# Design review: a minibinder against a Crp/Fnr family regulator

The target is a Crp/Fnr family transcriptional regulator from Pseudonocardiaceae: MDPSPDSFWGRLATAERHALEEISARRSYAPNEYLCHEGDQSKHAFVLISGHVQVIYYTEDGRELVVALRTAGDILGEIAALHGLPRTATLRALDKVEAITVPSNRFTHLCQTQAKLTWALLGVQYSRFGRTNGRHAEYGGGSASQRVYTQLTQMAVEQDKGDGEPIEIKAGMTQQQLADSAATSRESYARALRVLRDMGIITTGRGWIRVHNLADLRRMAR

The starting design is a four-helix, 85-residue minibinder: MLTKEQKEEVVDRAEEWSKEQGFTDEATKVIIYGALMVVHRIKKGETFEEAFEAFKRRFGLFFSEEDLEEIRDYLKEVVEELERQ

The predicted pose of the binder on its target:
Amino acid sequence: MDPSPDSFWGRLATAERHALEEISARRSYAPNEYLCHEGDQSKHAFVLISGHVQVIYYTEDGRELVVALRTAGDILGEIAALHGLPRTATLRALDKVEAITVPSNRFTHLCQTQAKLTWALLGVQYSRFGRTNGRHAEYGGGSASQRVYTQLTQMAVEQDKGDGEPIEIKAGMTQQQLADSAATSRESYARALRVLRDMGIITTGRGWIRVHNLADLRRMAR
Amino acid sequence: MLTKEQKEEVVDRAEEWSKEQGFTDEATKVIIYGALMVVHRIKKGETFEEAFEAFKRRFGLFFSEEDLEEIRDYLKEVVEELERQ
Repeated sequence: MDPSPDSFWGRLATAERHALEEISARRSYAPNEYLCHEGDQSKHAFVLISGHVQVIYYTEDGRELVVALRTAGDILGEIAALHGLPRTATLRALDKVEAITVPSNRFTHLCQTQAKLTWALLGVQYSRFGRTNGRHAEYGGGSASQRVYTQLTQMAVEQDKGDGEPIEIKAGMTQQQLADSAATSRESYARALRVLRDMGIITTGRGWIRVHNLADLRRMAR
Repeated sequence: MLTKEQKEEVVDRAEEWSKEQGFTDEATKVIIYGALMVVHRIKKGETFEEAFEAFKRRFGLFFSEEDLEEIRDYLKEVVEELERQ
């Protein structure tokens, strides 16, 4: 197994890997074979050694939605296993799959006694369901408008001369460049600026943004 | 029941909204699924609160409470717009 460092297995050191292997069994799946179905009793978590597994949800009218493709080093079924829940998704082998299967009760116990496993799971959860590119703790999540308000606040604070005059944010960046730095689309950036203009917090022109009320801008960023 | 065009609009708008909010590709697909799930349940006679609770019960552990509230607000807007159509 040569997994990505960001995969579940890639986040573990040798000791944690050995502990998991000790409580696990190895199993093969043929192409199109199901590892589990949505709604099944959760008996195992799976760690992929090789191959590809589709994570599938079925809509209420029966259509298949493939949410993710898992590969070597990825863990599957861990949430249901840890919380004693029915399977949240159907897992189907796309090709020949080799996996280790970890009994749910033994996996839960191991996570309770080995904090590094729990930290790896938190990293995986964040990678799968976290927000990309935000300002909280430099990379924290928030709405697109929140990211824009935060960016403008930071830029205004940097440009503030303390003389009571409106603060001009530098005119050297395009709106696309500003949107990119706030991790949002140009359209979302423009909408956030419109809100601030409508409230009288800023005025804008070609290549410039002028902040008239830094305190109110800070409140919008909260 | 929704037409094929209405379902496609729900999918496209949910995808765009989710990406604008900075959600990952996987979270985006769950949010798309959630939009389809909630709309379907409301057409079958559930209240919005009942439909969203079903979504939260299944996927709530995947999201922070703040994210769930933003998703809830968005899904409520989707439902309200469809009811006006």

The site combines a hydrophobic patch, formed by target Tyr57, Leu65, Val67 and Phe129, with charged neighbours including target Glu38, Glu60, Arg70 and Arg131. Binder helices 2 and 3 cover the patch, while the loop before helix 2 follows target residues 128–132.

Every structure and outcome here is computed, and none comes from a binding measurement. Each variant changes the baseline, meaning the best binder so far.

## p.Gln21Asn

This change is expected to make binding neither stronger nor weaker. Binder Gln21, in helix 1, only grazes target Arg131 and Ser143. The shorter Asn gains backbone hydrogen bonds to target Arg131 and Asn133, with no evident benefit. Gln21 stays.

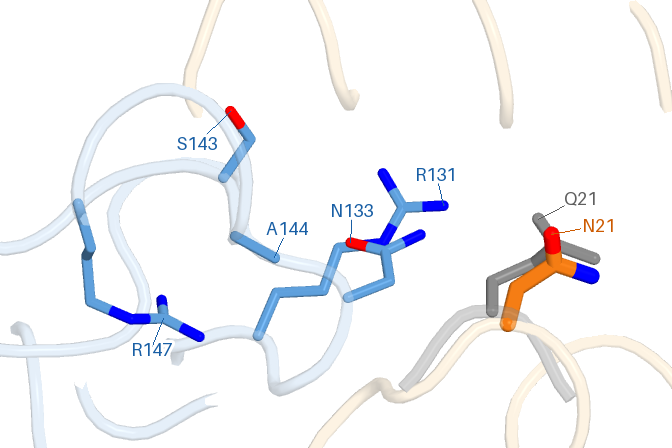
The p.Gln21Asn change, with the old side chain gray, the new one orange, and target residues including Arg131 and Asn133 blue. Throughout, dashed lines are the polar contacts of just the one model drawn; the discussion ignores those that don't recur across predictions.

## p.Glu26Gln

This change probably impairs binding. Binder Glu26, in helix 2, forms a salt bridge with target Arg70 and rests against target Ala68, Arg128 and Phe129. Neutral Gln reduces the bridge to a hydrogen bond and loses Ala68 as the binder shifts. The charge appears to matter, and Glu26 stays.

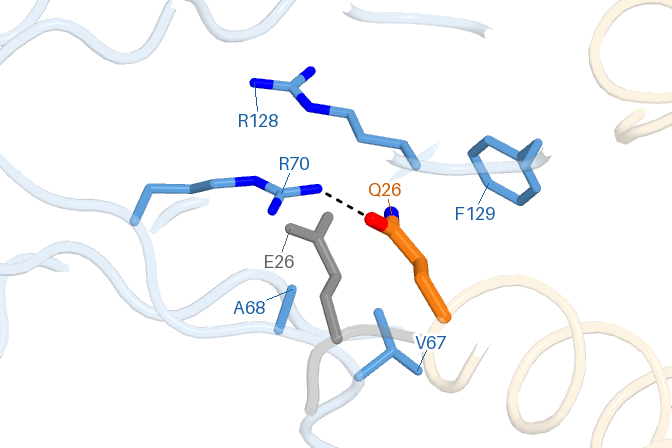
The p.Glu26Gln change beside target Ala68, Arg70, Arg128 and Phe129.

## p.Phe23Ile

Modelling places this variant below the baseline. In the binder's first loop, Phe23 lies against target Arg131, which Ile scarcely reaches. A flat aromatic ring plausibly suits arginine better than a short, branched side chain does. Phe23 stays.

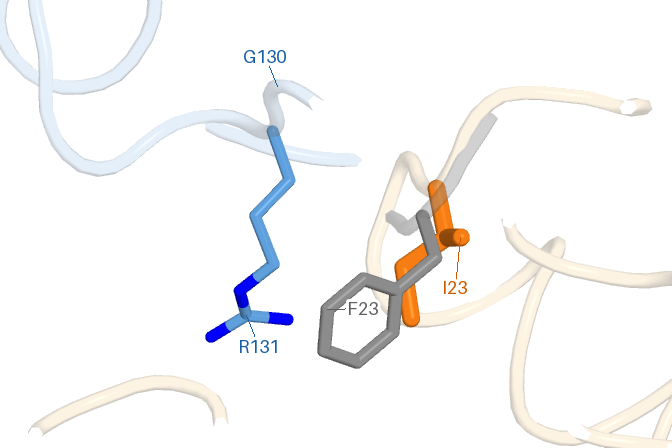
The p.Phe23Ile change beside target Gly130 and Arg131.

## p.Gln21Asn, p.Thr24Ser, p.Lys29Trp and p.Leu36Ile

Should these changes be made, recognition of the target is predicted to deteriorate. In the binder loop, Ser24 keeps threonine's hydrogen bond to the target Arg128 backbone but loses its packing, perhaps for want of the methyl group. In helix 2, Trp29 meets target Val67 just as Lys does, and position 36 still only skims the target. Binder Asn21 gains a backbone hydrogen bond to target Arg131. The binder also moves, and no single change can be blamed. None is kept.

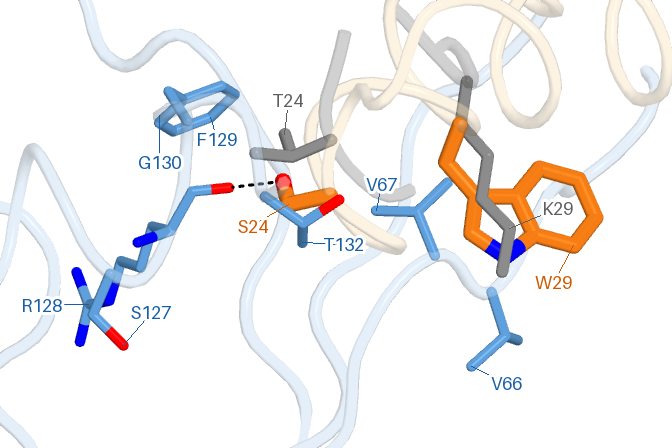
The p.Thr24Ser and p.Lys29Trp changes near target Val67 and Arg128.

## p.Glu20Ala, p.Phe23Tyr, p.Glu26Trp and p.Phe63His

Predicted affinity is sharply down. The variant has no reliable placement, so only the old contacts offer clues. Binder Glu20 has no steady partner, while Phe23 and Phe63 touch target Arg131 and Phe129 respectively. Bulky, neutral Trp26 cannot preserve the bridge to target Arg70, making it one plausible cause. The set is dropped.

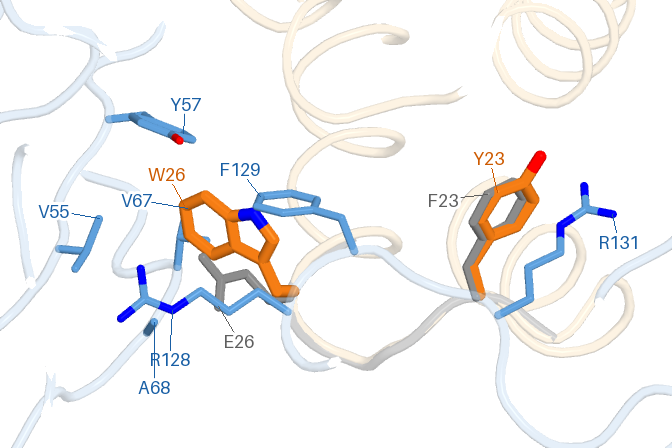
The p.Glu26Trp and p.Phe23Tyr changes laid onto the baseline pose, near target Ala68, Phe129 and Arg131.

## p.Tyr33Ser

The modelled interaction suffers badly. Binder Tyr33 extends from helix 2 across target Tyr57, Tyr58, Thr59 and Leu65, and hydrogen-bonds to the Tyr58 backbone. With Ser, no dependable binding arrangement emerges. Serine retains a hydroxyl but presumably lacks the reach and surface to engage these strands. Tyr33 stays.

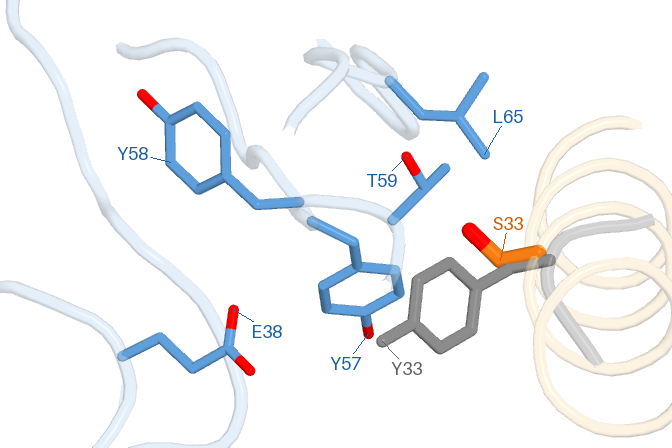
The p.Tyr33Ser change laid onto the baseline pose, beside target Tyr57, Tyr58, Thr59 and Leu65.

## p.Glu8Gln, p.Leu36Asp, p.Arg57Lys and p.Phe62Leu

There is reason to expect stronger binding from these changes. Binder Asp36 replaces a marginal leucine contact with a salt bridge to target Arg63, although it sits near the like-charged target Asp61. In helix 3, Leu62 gives up phenylalanine's contacts with target Ile79 and Thr88 but keeps target Phe129 and a backbone hydrogen bond to target Gln125. Binder positions 8 and 57 have no steady partners before or after, and Lys7 loses its bridge to target Asp61.

The new bridge may explain the gain, but it is not tested alone. All four changes enter the baseline.

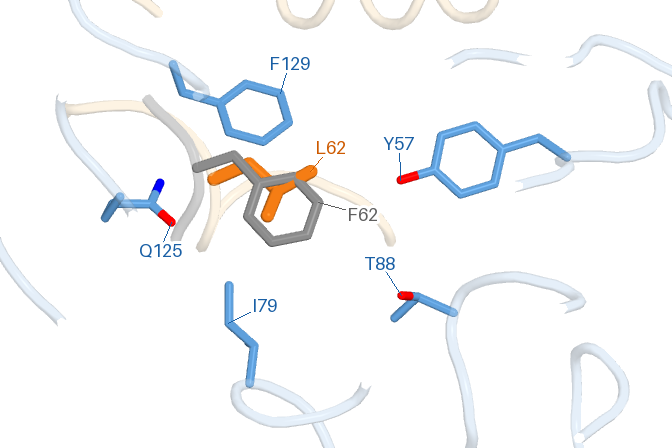
The p.Phe62Leu change among target Ile79, Thr88, Gln125 and Phe129.

## p.Gln21Asn, p.Lys29Trp, p.Asp36Glu and p.Leu62Glu

This set probably impairs binding severely. The binder repositions, with residue 21 trading target Arg131 for Arg147. Binder Trp29, Glu36 and Glu62 retain contacts with target Val67, Arg63 and Phe129 respectively. Placing a carboxylate against that phenylalanine may be costly, though the effects cannot be separated. The baseline stands.

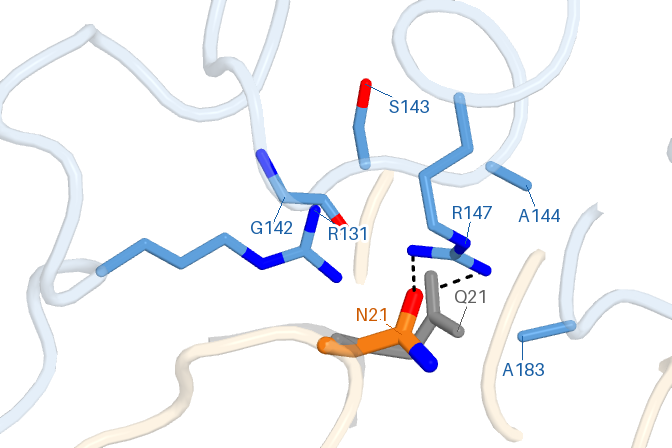
The p.Gln21Asn change near target Arg131 and Arg147, with the old binder laid onto the new pose.

## p.Lys19Ser, p.Gln21Met, p.Asp36Glu and p.Asp67Tyr

The prediction puts this variant level with the baseline. In binder helix 4, Tyr67 gives up aspartate's bridge to target Arg131 but lies against that residue and target Gly130. Binder Met21 loses the backbone hydrogen bond that Gln21 now makes to the same arginine. Position 19 remains peripheral, and Glu36 still pairs with target Arg63. Gains and losses may cancel as the binder shifts. Nothing carries forward.

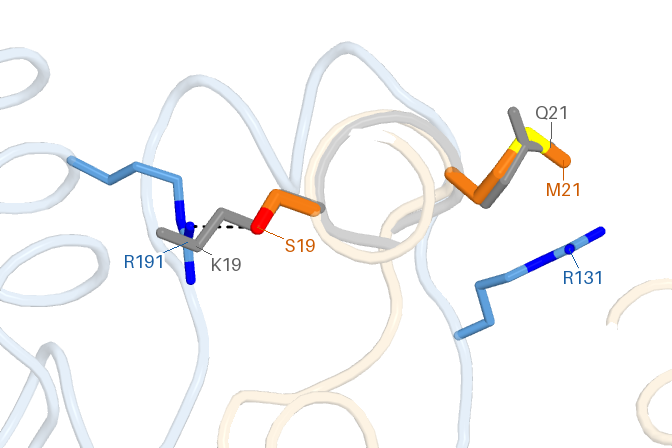
The p.Gln21Met and p.Lys19Ser changes with target Arg131 and Arg191, the old binder laid onto the new pose.

## p.Phe59Leu

With this change, recognition of the target is predicted to improve. At binder position 59, in helix 3, both Phe and Leu rest against target Tyr57. Leucine may fit more comfortably, but the contacts do not explain the gain: the only difference is that binder Tyr33 stops packing against target Tyr58. Leu59 joins the baseline.

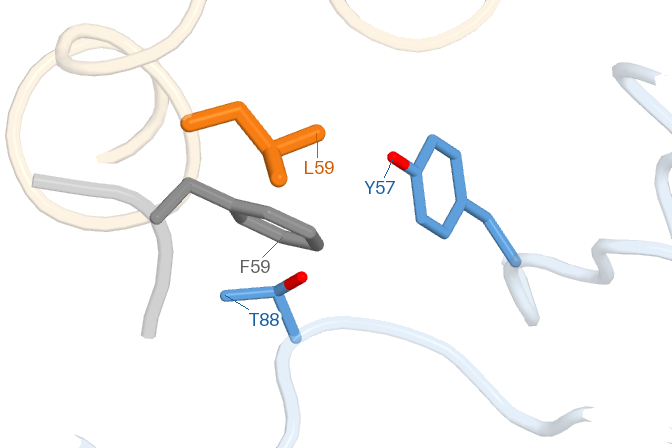
The p.Phe59Leu change beside target Tyr57 and Thr88.

## p.His40Tyr

Computed affinity is essentially flat. Either ring at this helix 2 position contacts target Glu60 and Asp61, suggesting that the acidic loop accommodates both despite some binder movement. His40 stays.

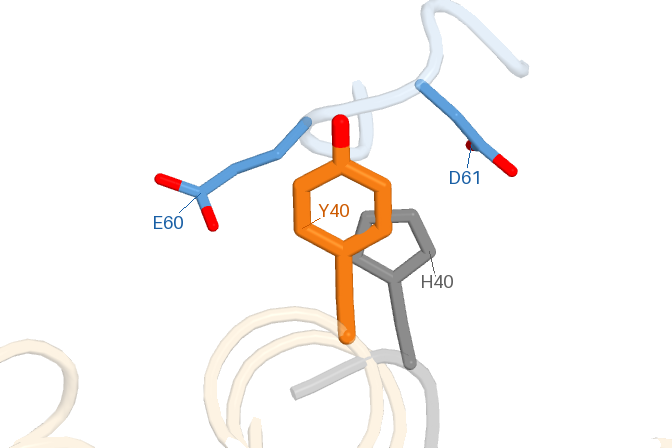
The p.His40Tyr change beside target Glu60 and Asp61.

## p.Gln21Val, p.Thr24Asn, p.Arg41Tyr and p.Glu66Trp

The predicted interaction suffers greatly. In binder helix 2, Tyr41 offers target Glu60 a hydrogen bond in place of arginine's salt bridge. The binder shifts, and its Arg58 loses packing with target Glu38 and a hydrogen bond to the target Thr88 backbone. These losses may outweigh the contacts that binder Val21, Asn24 and Trp66 add with target Arg131, Ser127 and Tyr139 respectively. The set is dropped.

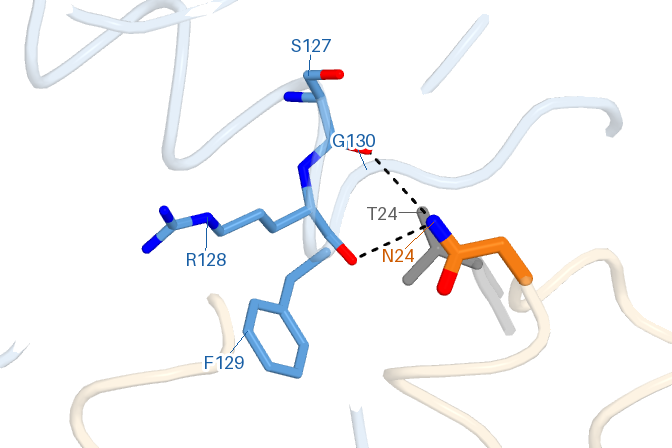
The p.Thr24Asn change beside target Ser127 and Arg128.

## p.Thr28Val

There is reason to expect about the same binding. The binder's placement alters, but neither Thr nor the similarly shaped Val at this helix 2 position steadily touches the target. Thr28 stays.

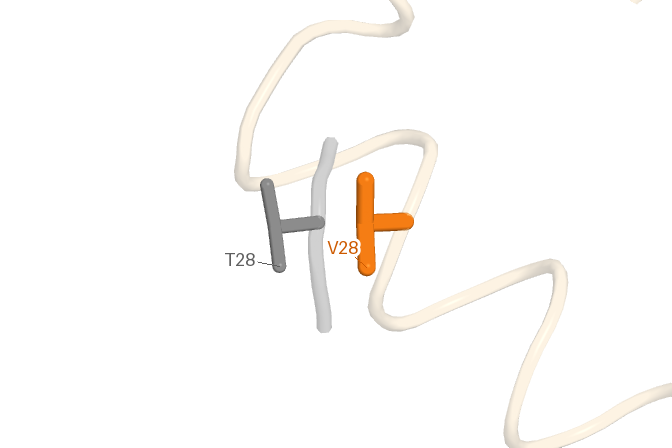
The p.Thr28Val change, with no target residue near enough to draw.

## p.Glu26Lys, p.Tyr33Lys, p.Asp36Phe and p.Glu77Asp

These changes probably weaken binding drastically. No convincing complex emerges, so the explanation rests on baseline contacts. Binder Lys26 would face the like-charged target Arg70, Lys33 removes the ring covering the target strands, and Phe36 cannot form a salt bridge with target Arg63. In helix 4, Asp77 shortens the acid that reaches target Arg191. Any of these could contribute, and none is kept.

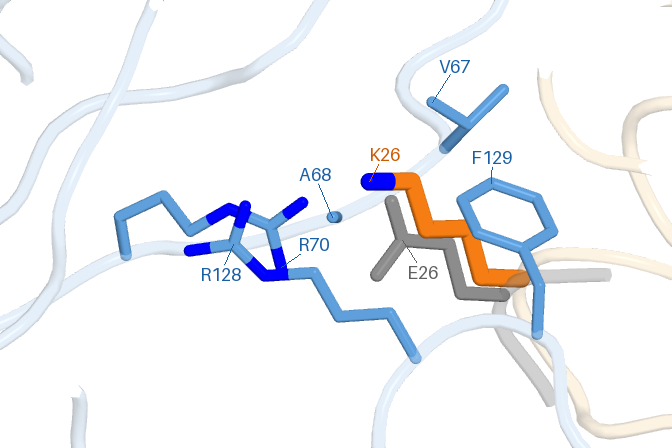
The p.Glu26Lys change laid onto the baseline pose, near target Arg70, Arg128 and Phe129.

## p.Asp36Glu, p.His40Tyr, p.Leu59Lys and p.Ser64Met

Modelling places this variant far below the baseline. Binder Lys59 still touches target Tyr57 and adds a bridge to target Glu38 and a hydrogen bond to the target Thr88 backbone. Meanwhile, binder Arg58 stops packing against that glutamate, and Tyr33 loses its hydrogen bond to target Tyr58.

Binder Glu36 keeps its bridge, Tyr40 is tolerated alone, and loop position 64 has no steady partner. A charge at hydrophobic position 59 is therefore the leading suspect, though unproven. The baseline stands.

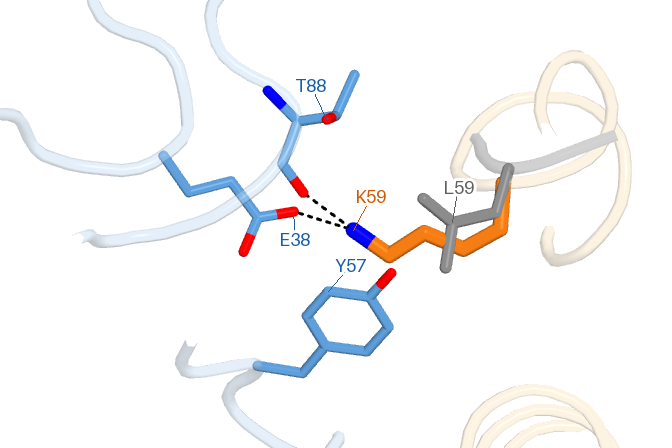
The p.Leu59Lys change among target Glu38, Tyr57 and Thr88.

## The resulting design

The best design carries p.Glu8Gln, p.Leu36Asp, p.Arg57Lys, p.Phe59Leu and p.Phe62Leu, and is predicted to bind far better than the start: MLTKEQKQEVVDRAEEWSKEQGFTDEATKVIIYGADMVVHRIKKGETFEEAFEAFKKRLGLLFSEEDLEEIRDYLKEVVEELERQ

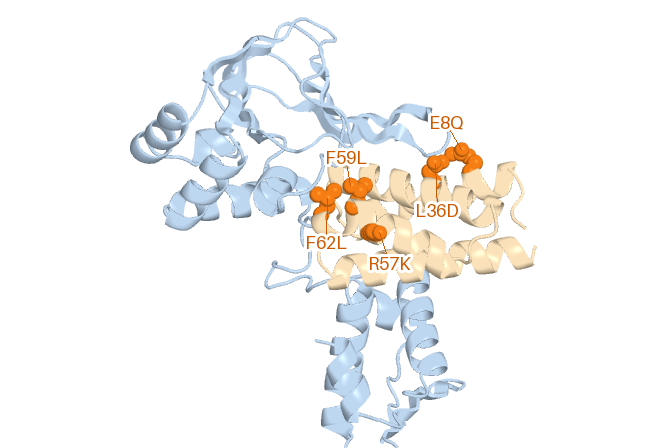
The final complex, with the target pale blue, the binder pale orange, and side chains that differ from the start as orange spheres.

## What this target wants

The predictions favor a binder with Tyr33 across the target strands, an acid at position 26 facing target Arg70, an aromatic ring at 23 against target Arg131, and leucine at 59 against target Tyr57. Single changes support each preference.

Grouped changes suggest, less firmly, an acid at binder position 36 for target Arg63, arginine at 41 for target Glu60, threonine at 24 for target Arg128, and a hydrophobic side chain at 62 for target Phe129. Binder positions 21, 28 and 40 tolerate the conservative changes tried alone.

The predictions disfavor shrinking binder Tyr33, replacing the ring at 23 with isoleucine, or neutralizing Glu26. Charges at 59 and 62 also look risky, even when they bring a new salt bridge.